# Mutating a nanobody against a DUF4274 domain protein

The target is a DUF4274 domain-containing protein from Gammaproteobacteria.

Target sequence: MATDTEILADTPSDDLRQLALTYNWDDGFSFPTRIADHPNCDLAVALELFWLANSDAVYLGDSHKTSYNTFSQTLANRILNNHYSIGSGSFELPLTKVQVYNFRQRGLPDIFPTNINGVQA

Starting nanobody, numbered sequentially rather than by an antibody scheme: QVKLQESGGGLVQPGESLTLSCAVSVRLSSVYAVGWYRQAPGKQREMVASIYSNGKEHYLDSVKGRFTVSRDNTKNTVKLQMNSLKPEDTAIYYCNAYIIEDGTATNYWGQGTQVTVSS

This is the structural model for those sequences.
């Protein structure tokens, strides 16, 4: 409910990431969409959003885990088309190596199960 | 292992041009992104221009229209054409390769080359 007041035009990528990590996803996709559309949303933040939203299940058509949603589809397409720049942010996969292997065998593109080391100033 | 070597820096007058070149020791066709960053004294390193595996180019807003990044996959070289140089372009310029290996995307850097635009 107070999440809309915490995103400013100059909100840094690290703050966007923390907002995504603390967001209650039962509240829908409106706030995550503001993050994904933000000019400081870099590849690391985009990948964080992808996994937090269970976008892997949407991409792979696994309706048992997640209902189809346009947020995940749009986010996946943006990531695949290099919409998001490499910034300073890092992203650590919430997956084991076995889980990563299984995703690759199911046809998940390699960029999604990738740890991101950003560019540090 | 992964090695990047910049060349082409120097001292120029405002309005002049320079071409930076970077030799990369791995196949450019296999890297996720390659490009140029710069760091001016007392400032943080910033992206100047990058070219992604699909050919998409990203530029720092203040250099758009003046700088052009390009790659030659046959020669494994990345170039930065810098036109209409301004004193605020004075910095050390670093070649960067962003490589995905075993599920991790990592930055690799050259040693840098100095560009100085005298006022």
């Amino acid at each position: 409910m107070a999440t809309d007041t915490e995103i400013l035009a100059d909100t840094p990528s690290d703050d966007l990431r923390q907002l995504a990590l603390t967001y209650n996803w039962d509240d829908g996709f409106s706030f995550p969409t503001r993050i994904a559309d933000h000019p400081n949303c870099d590849l690391a933040v985009a990948l964080e959003l992808f996994w937090l939203a269970n976008s892997d299940a949407v991409y792979l058509g696994d309706s048992h885990k997640t209902s189809y949603n346009t947020f995940s589809q749009t986010l996946a397409n943006r990531i695949l088309n290099n919409h998001y720049s490499i910034g300073s942010g890092s992203f650590e996969l919430p997956l084991t190596k076995v889980q990563v292997y299984n995703f690759r065998q199911r046809g998940l593109p390699d960029i999604f199960p990738t740890n991101i080391n950003g560019v540090q100033a | 292992q992964v090695k990047l070597q910049e060349s082409g820096g120097g001292l120029v007058q405002p309005g002049e041009s320079l071409t930076l070149s970077c030799a990369v020791s791995v196949r450019l066709s296999s890297v996720y992104a390659v490009g140029w960053y710069r760091q001016a004294p007392g400032k943080q390193r910033e992206m100047v221009a990058s070219i992604y595996s699909n050919g998409k180019e990203h530029y720092l807003d203040s250099v758009k229209g003046r700088f052009t990044v390009s790659r030659d996959n046959t020669k494994n070289t990345v170039k930065l054409q810098m036109n209409s140089l301004k004193p605020e372009d004075t910095a050390i310029y670093y070649c960067n390769a962003y490589i995905i290996e075993d599920g991790t995307a990592t930055n690799y850097w050259g040693q840098g080359t100095q560009v100085t635009v005298s006022s």

Every structure and outcome here is computed, and none is measured.

## N107V

Binder N107, in CDR3, hydrogen-bonds to the backbone of target N117 and G118. What N107V does is sharply reduce predicted binding, so the starting nanobody remains the working design.

The mutant cannot be placed reliably on the target. Valine's nonpolar side chain branches close to the backbone and may fit poorly against this loop.

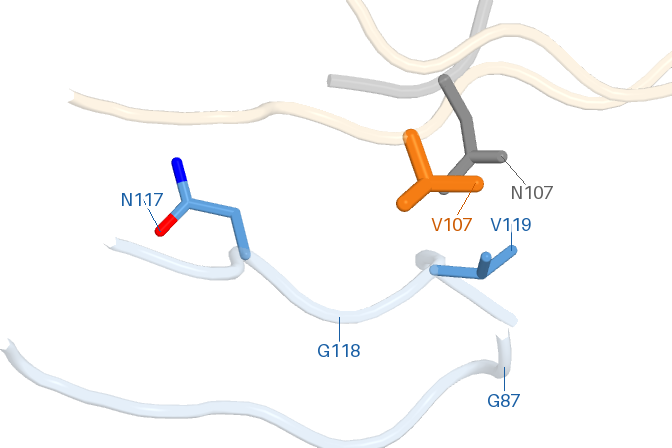
N107V beside target G87 and N117 to V119, with the old side chain gray, the new one orange and target residues blue. Only one of the repeated predictions is pictured each time, with dashes for its possible hydrogen bonds; the discussion ignores those that don't recur across predictions.

## K56T

The binder is altered by K56T in CDR2, where lysine rests against target N82. Its predicted grip tightens, and the mutation is kept.

T56 hydrogen-bonds to the backbone of target N81. A short polar side chain may suit this spot better than a long, flexible, positive one.

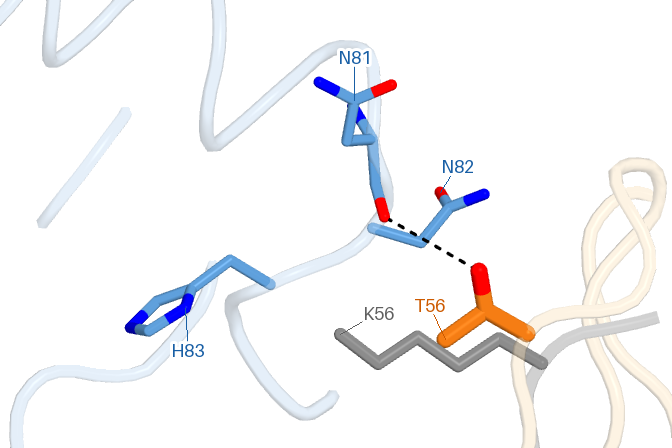
K56T beside target N81, N82 and H83.

## Y52G + H58N + G103E

Binder Y52 lies against target N82 and I86, H58 hydrogen-bonds to target N82 and S85, and the G103 backbone pairs with target N115. The model expects binding to fall, and the mutant is dropped.

The binder shifts. E103 forms a salt bridge with target K97 and N58 bonds to the target N81 backbone, but G52 only grazes target N82. Binder positions 32 and 52 both lose target I86, which probably outweighs the new polar contacts.

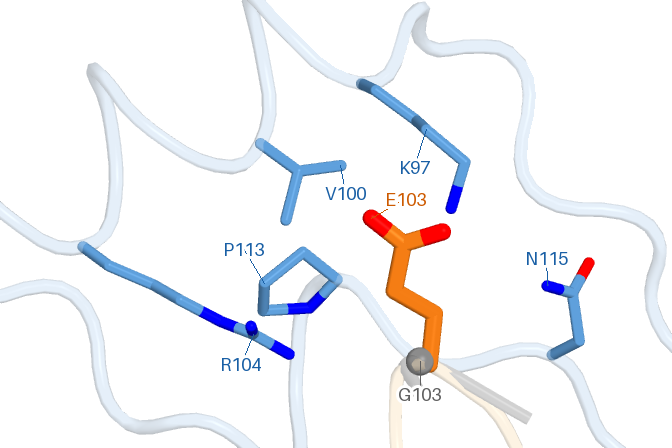
G103E among target K97, V100, R104, P113 and N115.

## Y52F + I100P + A105V

Binder Y52 contacts target N82 and I86, I100 touches target T114, and the A105 backbone pairs with target N115 and N117. The predicted interface is far worse than that of the working design, which stays.

No dependable binding mode emerges. Proline or a bulkier residue at 105 could disturb CDR3's backbone pairing, but the three effects cannot be separated.

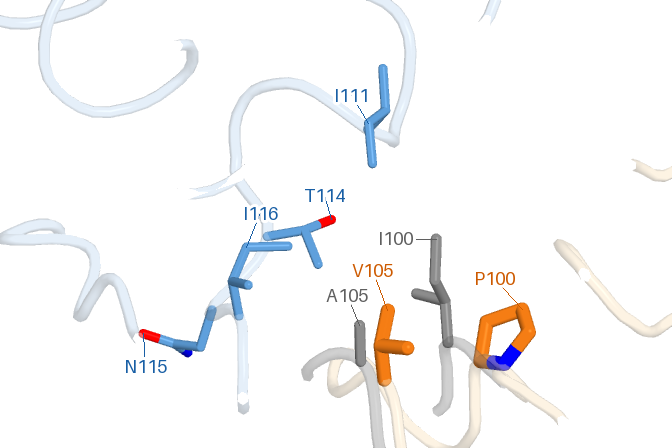
A105V and I100P laid onto the earlier design's pose, near target I111, T114, N115 and I116.

## Y32F + Y52L + H58Y

Binder Y32, in CDR1, touches target L43, I86 and I111 and hydrogen-bonds to target N82. Binder Y52 and H58 hold the target loop from N82 to I86. The effect of these mutations is to reduce predicted binding greatly, and none is kept.

The modelled complex is too uncertain to show why. Changing three rings around one loop may simply spoil the fit.

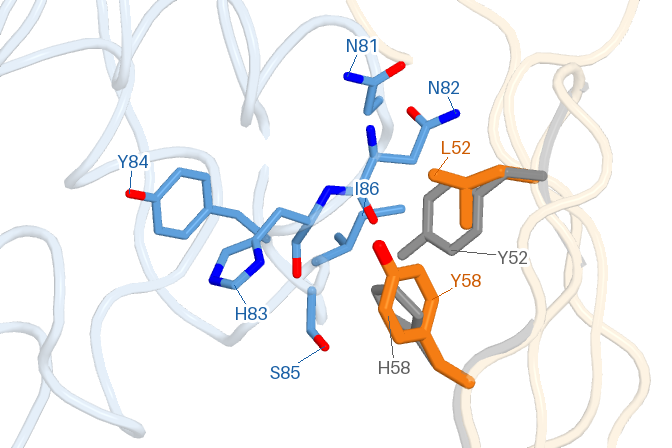
H58Y and Y52L laid onto the earlier design's pose, along target N81 to I86.

## G103S

The binder is altered by G103S, at a glycine whose backbone hydrogen-bonds to target N115. Its modelled hold strengthens, and serine joins the working design.

S103 makes the same backbone bonds, so the contacts do not explain the gain.

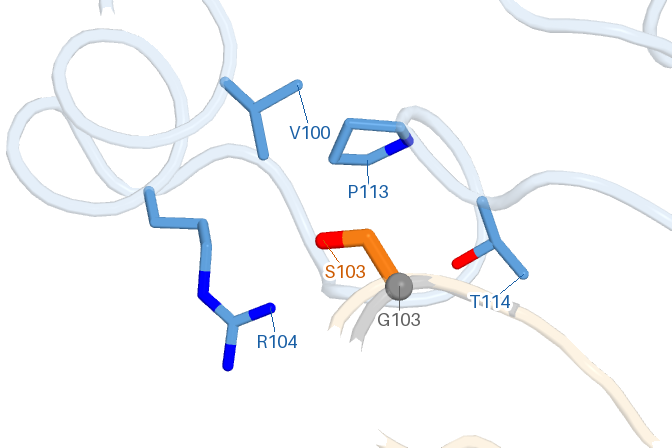
G103S near target V100, R104, P113 and T114.

## S53N + T106N + N107H

Binder S53 has no lasting contact, T106 brushes target N117, and N107 bonds to the backbone of target N117 and G118. The model expects binding to rise, and all three mutations carry forward.

N53 hydrogen-bonds to target N82, and N106 to target N117. H107 trades the earlier bonds for packing against target G118 and V119, while binder A105 loses one bond to target N117. The new amides and the flat ring plausibly repay these losses, though no single mutation can be credited.

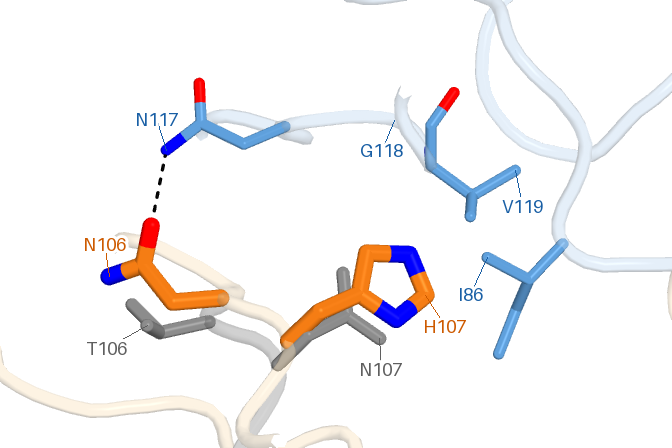
N107H and T106N beside target I86, N117, G118 and V119.

## T56N + Y98W + I100V

Binder T56 now rests on target N82, and I100 on target T114. Binder Y98 touches target I86 and bonds to the target N117 backbone. The computed interface is much poorer than that of the working design, so the mutant is set aside.

N56 bonds to the target N81 backbone, and V100 still meets target T114. W98 loses the hydrogen bond but reaches target L43, I86, I111 and I116. Wider contact does not explain the decline, although tryptophan may be too bulky for this hydrophobic patch.

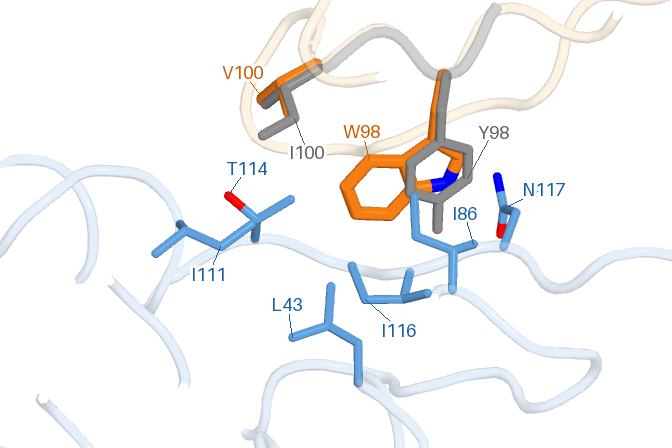
Y98W and I100V among target L43, I86, I111, T114, I116 and N117.

## Y52F + Y98F + T104E

Binder Y52 and Y98 both touch target I86 and hydrogen-bond to the target backbone, at I86 and N117 respectively. Binder T104 bonds to target N115. What these mutations do is boost predicted binding, and the mutant becomes the working design.

F52 stays against target N82 and I86, F98 meets target L43, I86 and I116, and E104 bonds to target N115 and N117. Binder A33 and Y37 gain contacts with target I86 and G87 respectively, while binder N53, H58 and S103 each lose a hydrogen bond. Rings without hydroxyls may settle better on the hydrophobic patch, but the glutamate could also be responsible.

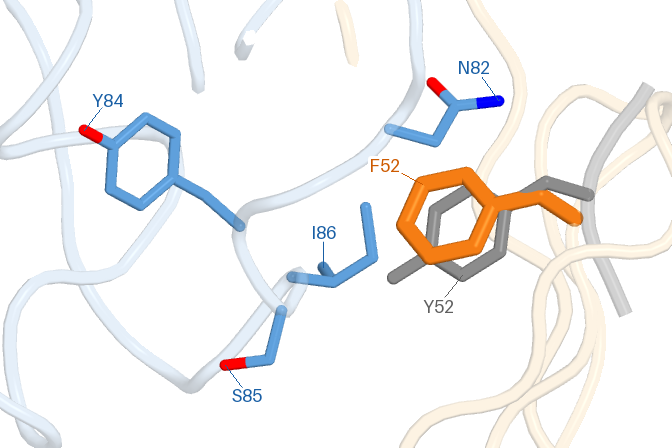
Y52F beside target N82, Y84, S85 and I86.

## N54A

The binder is altered by N54A, removing a CDR2 amide that touches and hydrogen-bonds to target N82. Its predicted grip stays about as it was, and N54 is retained.

A54 hardly reaches target N82. The bond seems dispensable, perhaps because several other binder residues hold that asparagine.

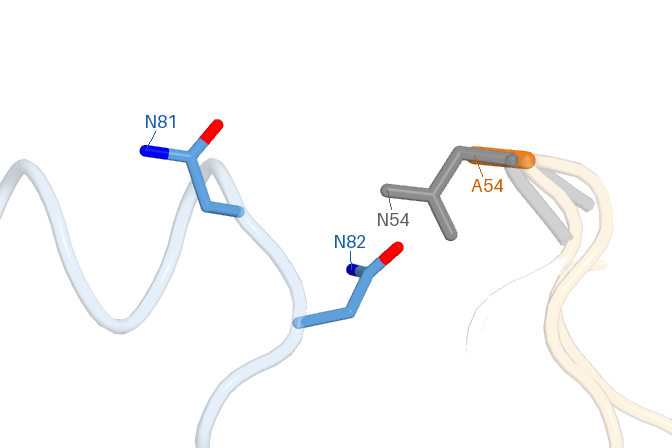
N54A beside target N81 and N82.

## S103A

In the working design, binder S103 now hydrogen-bonds to target R104 and to the backbone of target P113 and N115. For S103A, the model expects binding to hold roughly steady, and serine stays.

A103 keeps only the backbone pairing with target N115, suggesting that the hydroxyl contributes little.

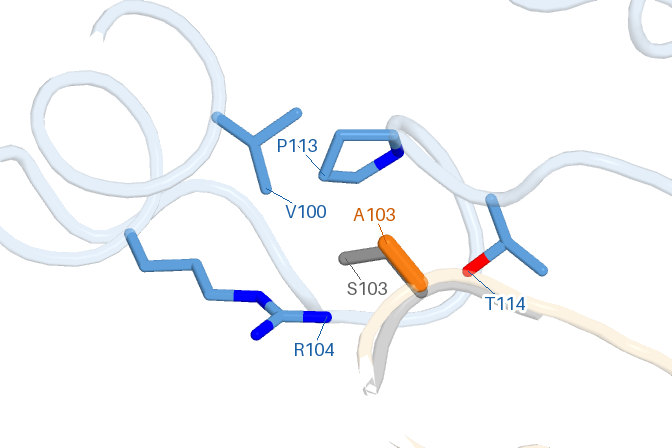
S103A near target V100, R104, P113 and T114.

## S103Q + E104A + H107I

Binder S103 bonds to target R104, P113 and N115, binder E104 bonds to target N115 and N117, and binder H107 covers target G118 and V119. The predicted interface falls far below that of the working design, and the mutant is rejected.

Q103 keeps one backbone bond to target N115, A104 merely touches that residue, and I107 moves to target I86. Binder Y32 and A33 lose their contact with that isoleucine. CDR3 probably holds the target's terminal loop less well. The result echoes N107V, another branched substitution, though here the cause is not isolated.

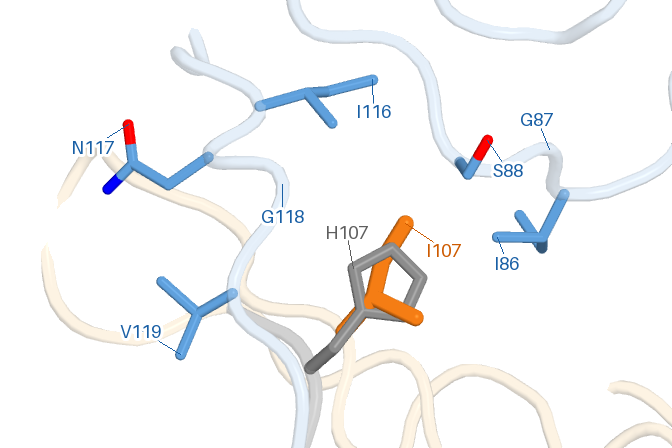
H107I between target I86 to S88 and I116 to V119.

## A105D

Binder A105 sits against target I116 while its backbone pairs with target N115 and N117. What A105D does is cut predicted binding severely, so alanine stays.

No trustworthy complex results. Aspartate probably forces extra bulk and a charge against a hydrophobic side chain, just where the two backbones must meet.

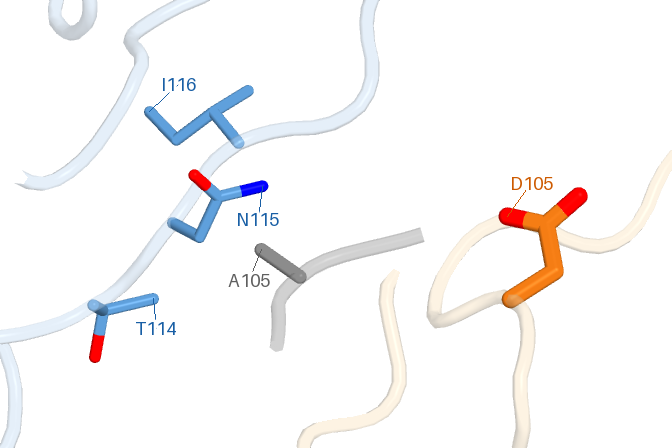
A105D laid onto the earlier design's pose, beside target T114, N115 and I116.

## S103T

The binder is altered by S103T, adding a methyl group to the serine that bonds to target R104, P113 and N115. Its predicted grip loosens drastically, and the mutation is discarded.

The mutant's placement is unreliable. Since alanine is tolerated, threonine's branch is the likely problem, either crowding the target or straining CDR3.

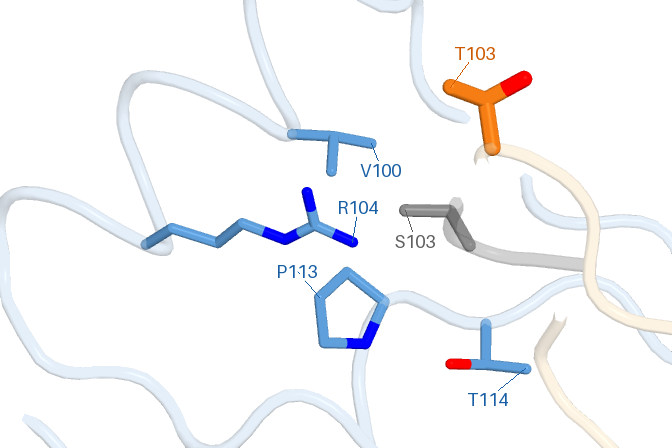
S103T laid onto the earlier design's pose, near target V100, R104, P113 and T114.

## S103G

This mutation restores the original glycine, removing the binder side chain near target R104 and P113. The model expects binding to change little, and the working design stands.

G103 preserves the backbone pairing with target N115. Serine's earlier advantage does not reappear, so it may depend on the surrounding sequence.

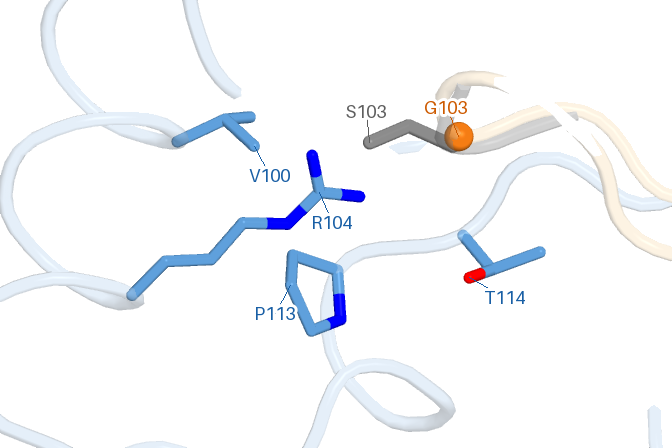
S103G near target V100, R104, P113 and T114.

## T56E + S103N + N106Q

Binder T56 touches target N82, S103 bonds to target R104, P113 and N115, and binder N106 bonds to target N117. The predicted interface is about equal to that of the working design, which is kept.

E56 rests on target N82, and Q106 on target N117. N103 loses target R104 but keeps the other bonds and touches target V100, while binder H58 and A105 each regain a hydrogen bond. Gains and losses may cancel.

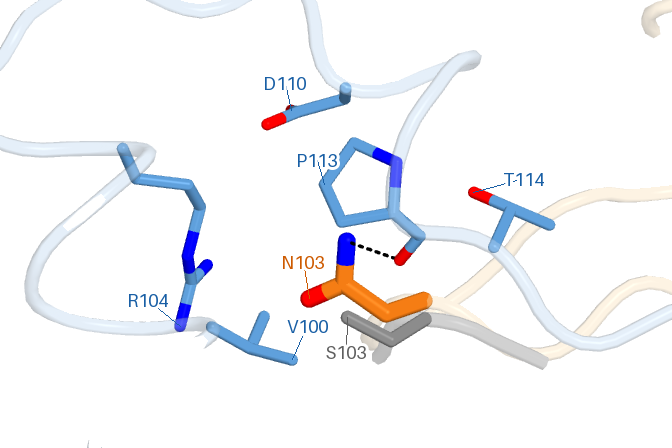
S103N among target V100, R104, D110, P113 and T114.

## The final design

The best design carries Y52F + S53N + K56T + Y98F + G103S + T104E + T106N + N107H and is predicted to bind far better than the starting nanobody.

Final sequence: QVKLQESGGGLVQPGESLTLSCAVSVRLSSVYAVGWYRQAPGKQREMVASIFNNGTEHYLDSVKGRFTVSRDNTKNTVKLQMNSLKPEDTAIYYCNAFIIEDSEANHYWGQGTQVTVSS

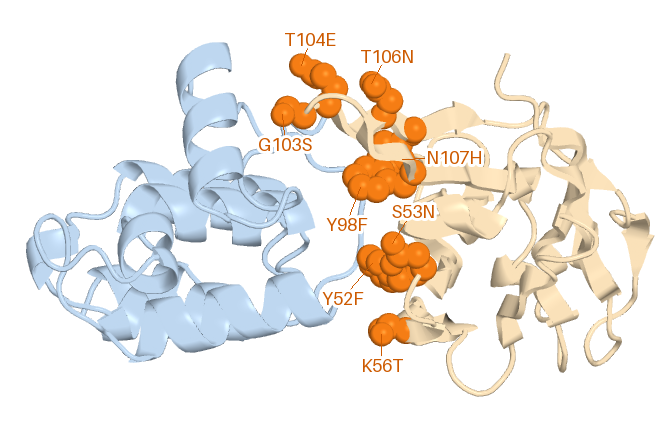
The final complex, with the target pale blue, the binder pale orange and side chains that differ from the start as orange spheres.

## What this target wants

The predictions favor aromatic binder residues at 32, 52 and 98 around target I86 and its hydrophobic neighbors. Tyrosine at 32 and phenylalanine at 52 and 98 form the best set tried. Nearby, they favor a short polar threonine over lysine at binder 56, with binder H58 retained along target N82 to S85. Binder N54 appears dispensable.

They also favor pairing the backbone of binder 103 and 105 with target N115 and N117. Position 105 suits alanine, and 103 accepts serine, alanine or glycine. Polar E104 and N106 and the flat H107 ring line this part of the binder, though each is supported only in combination.

The clearest substitutions to avoid are threonine at 103, aspartate at 105 and valine at 107, each predicted to weaken binding greatly on its own. Losing the ring at 52, tryptophan at 98, proline at 100 and isoleucine at 107 are also suspect, but appear only alongside other mutations.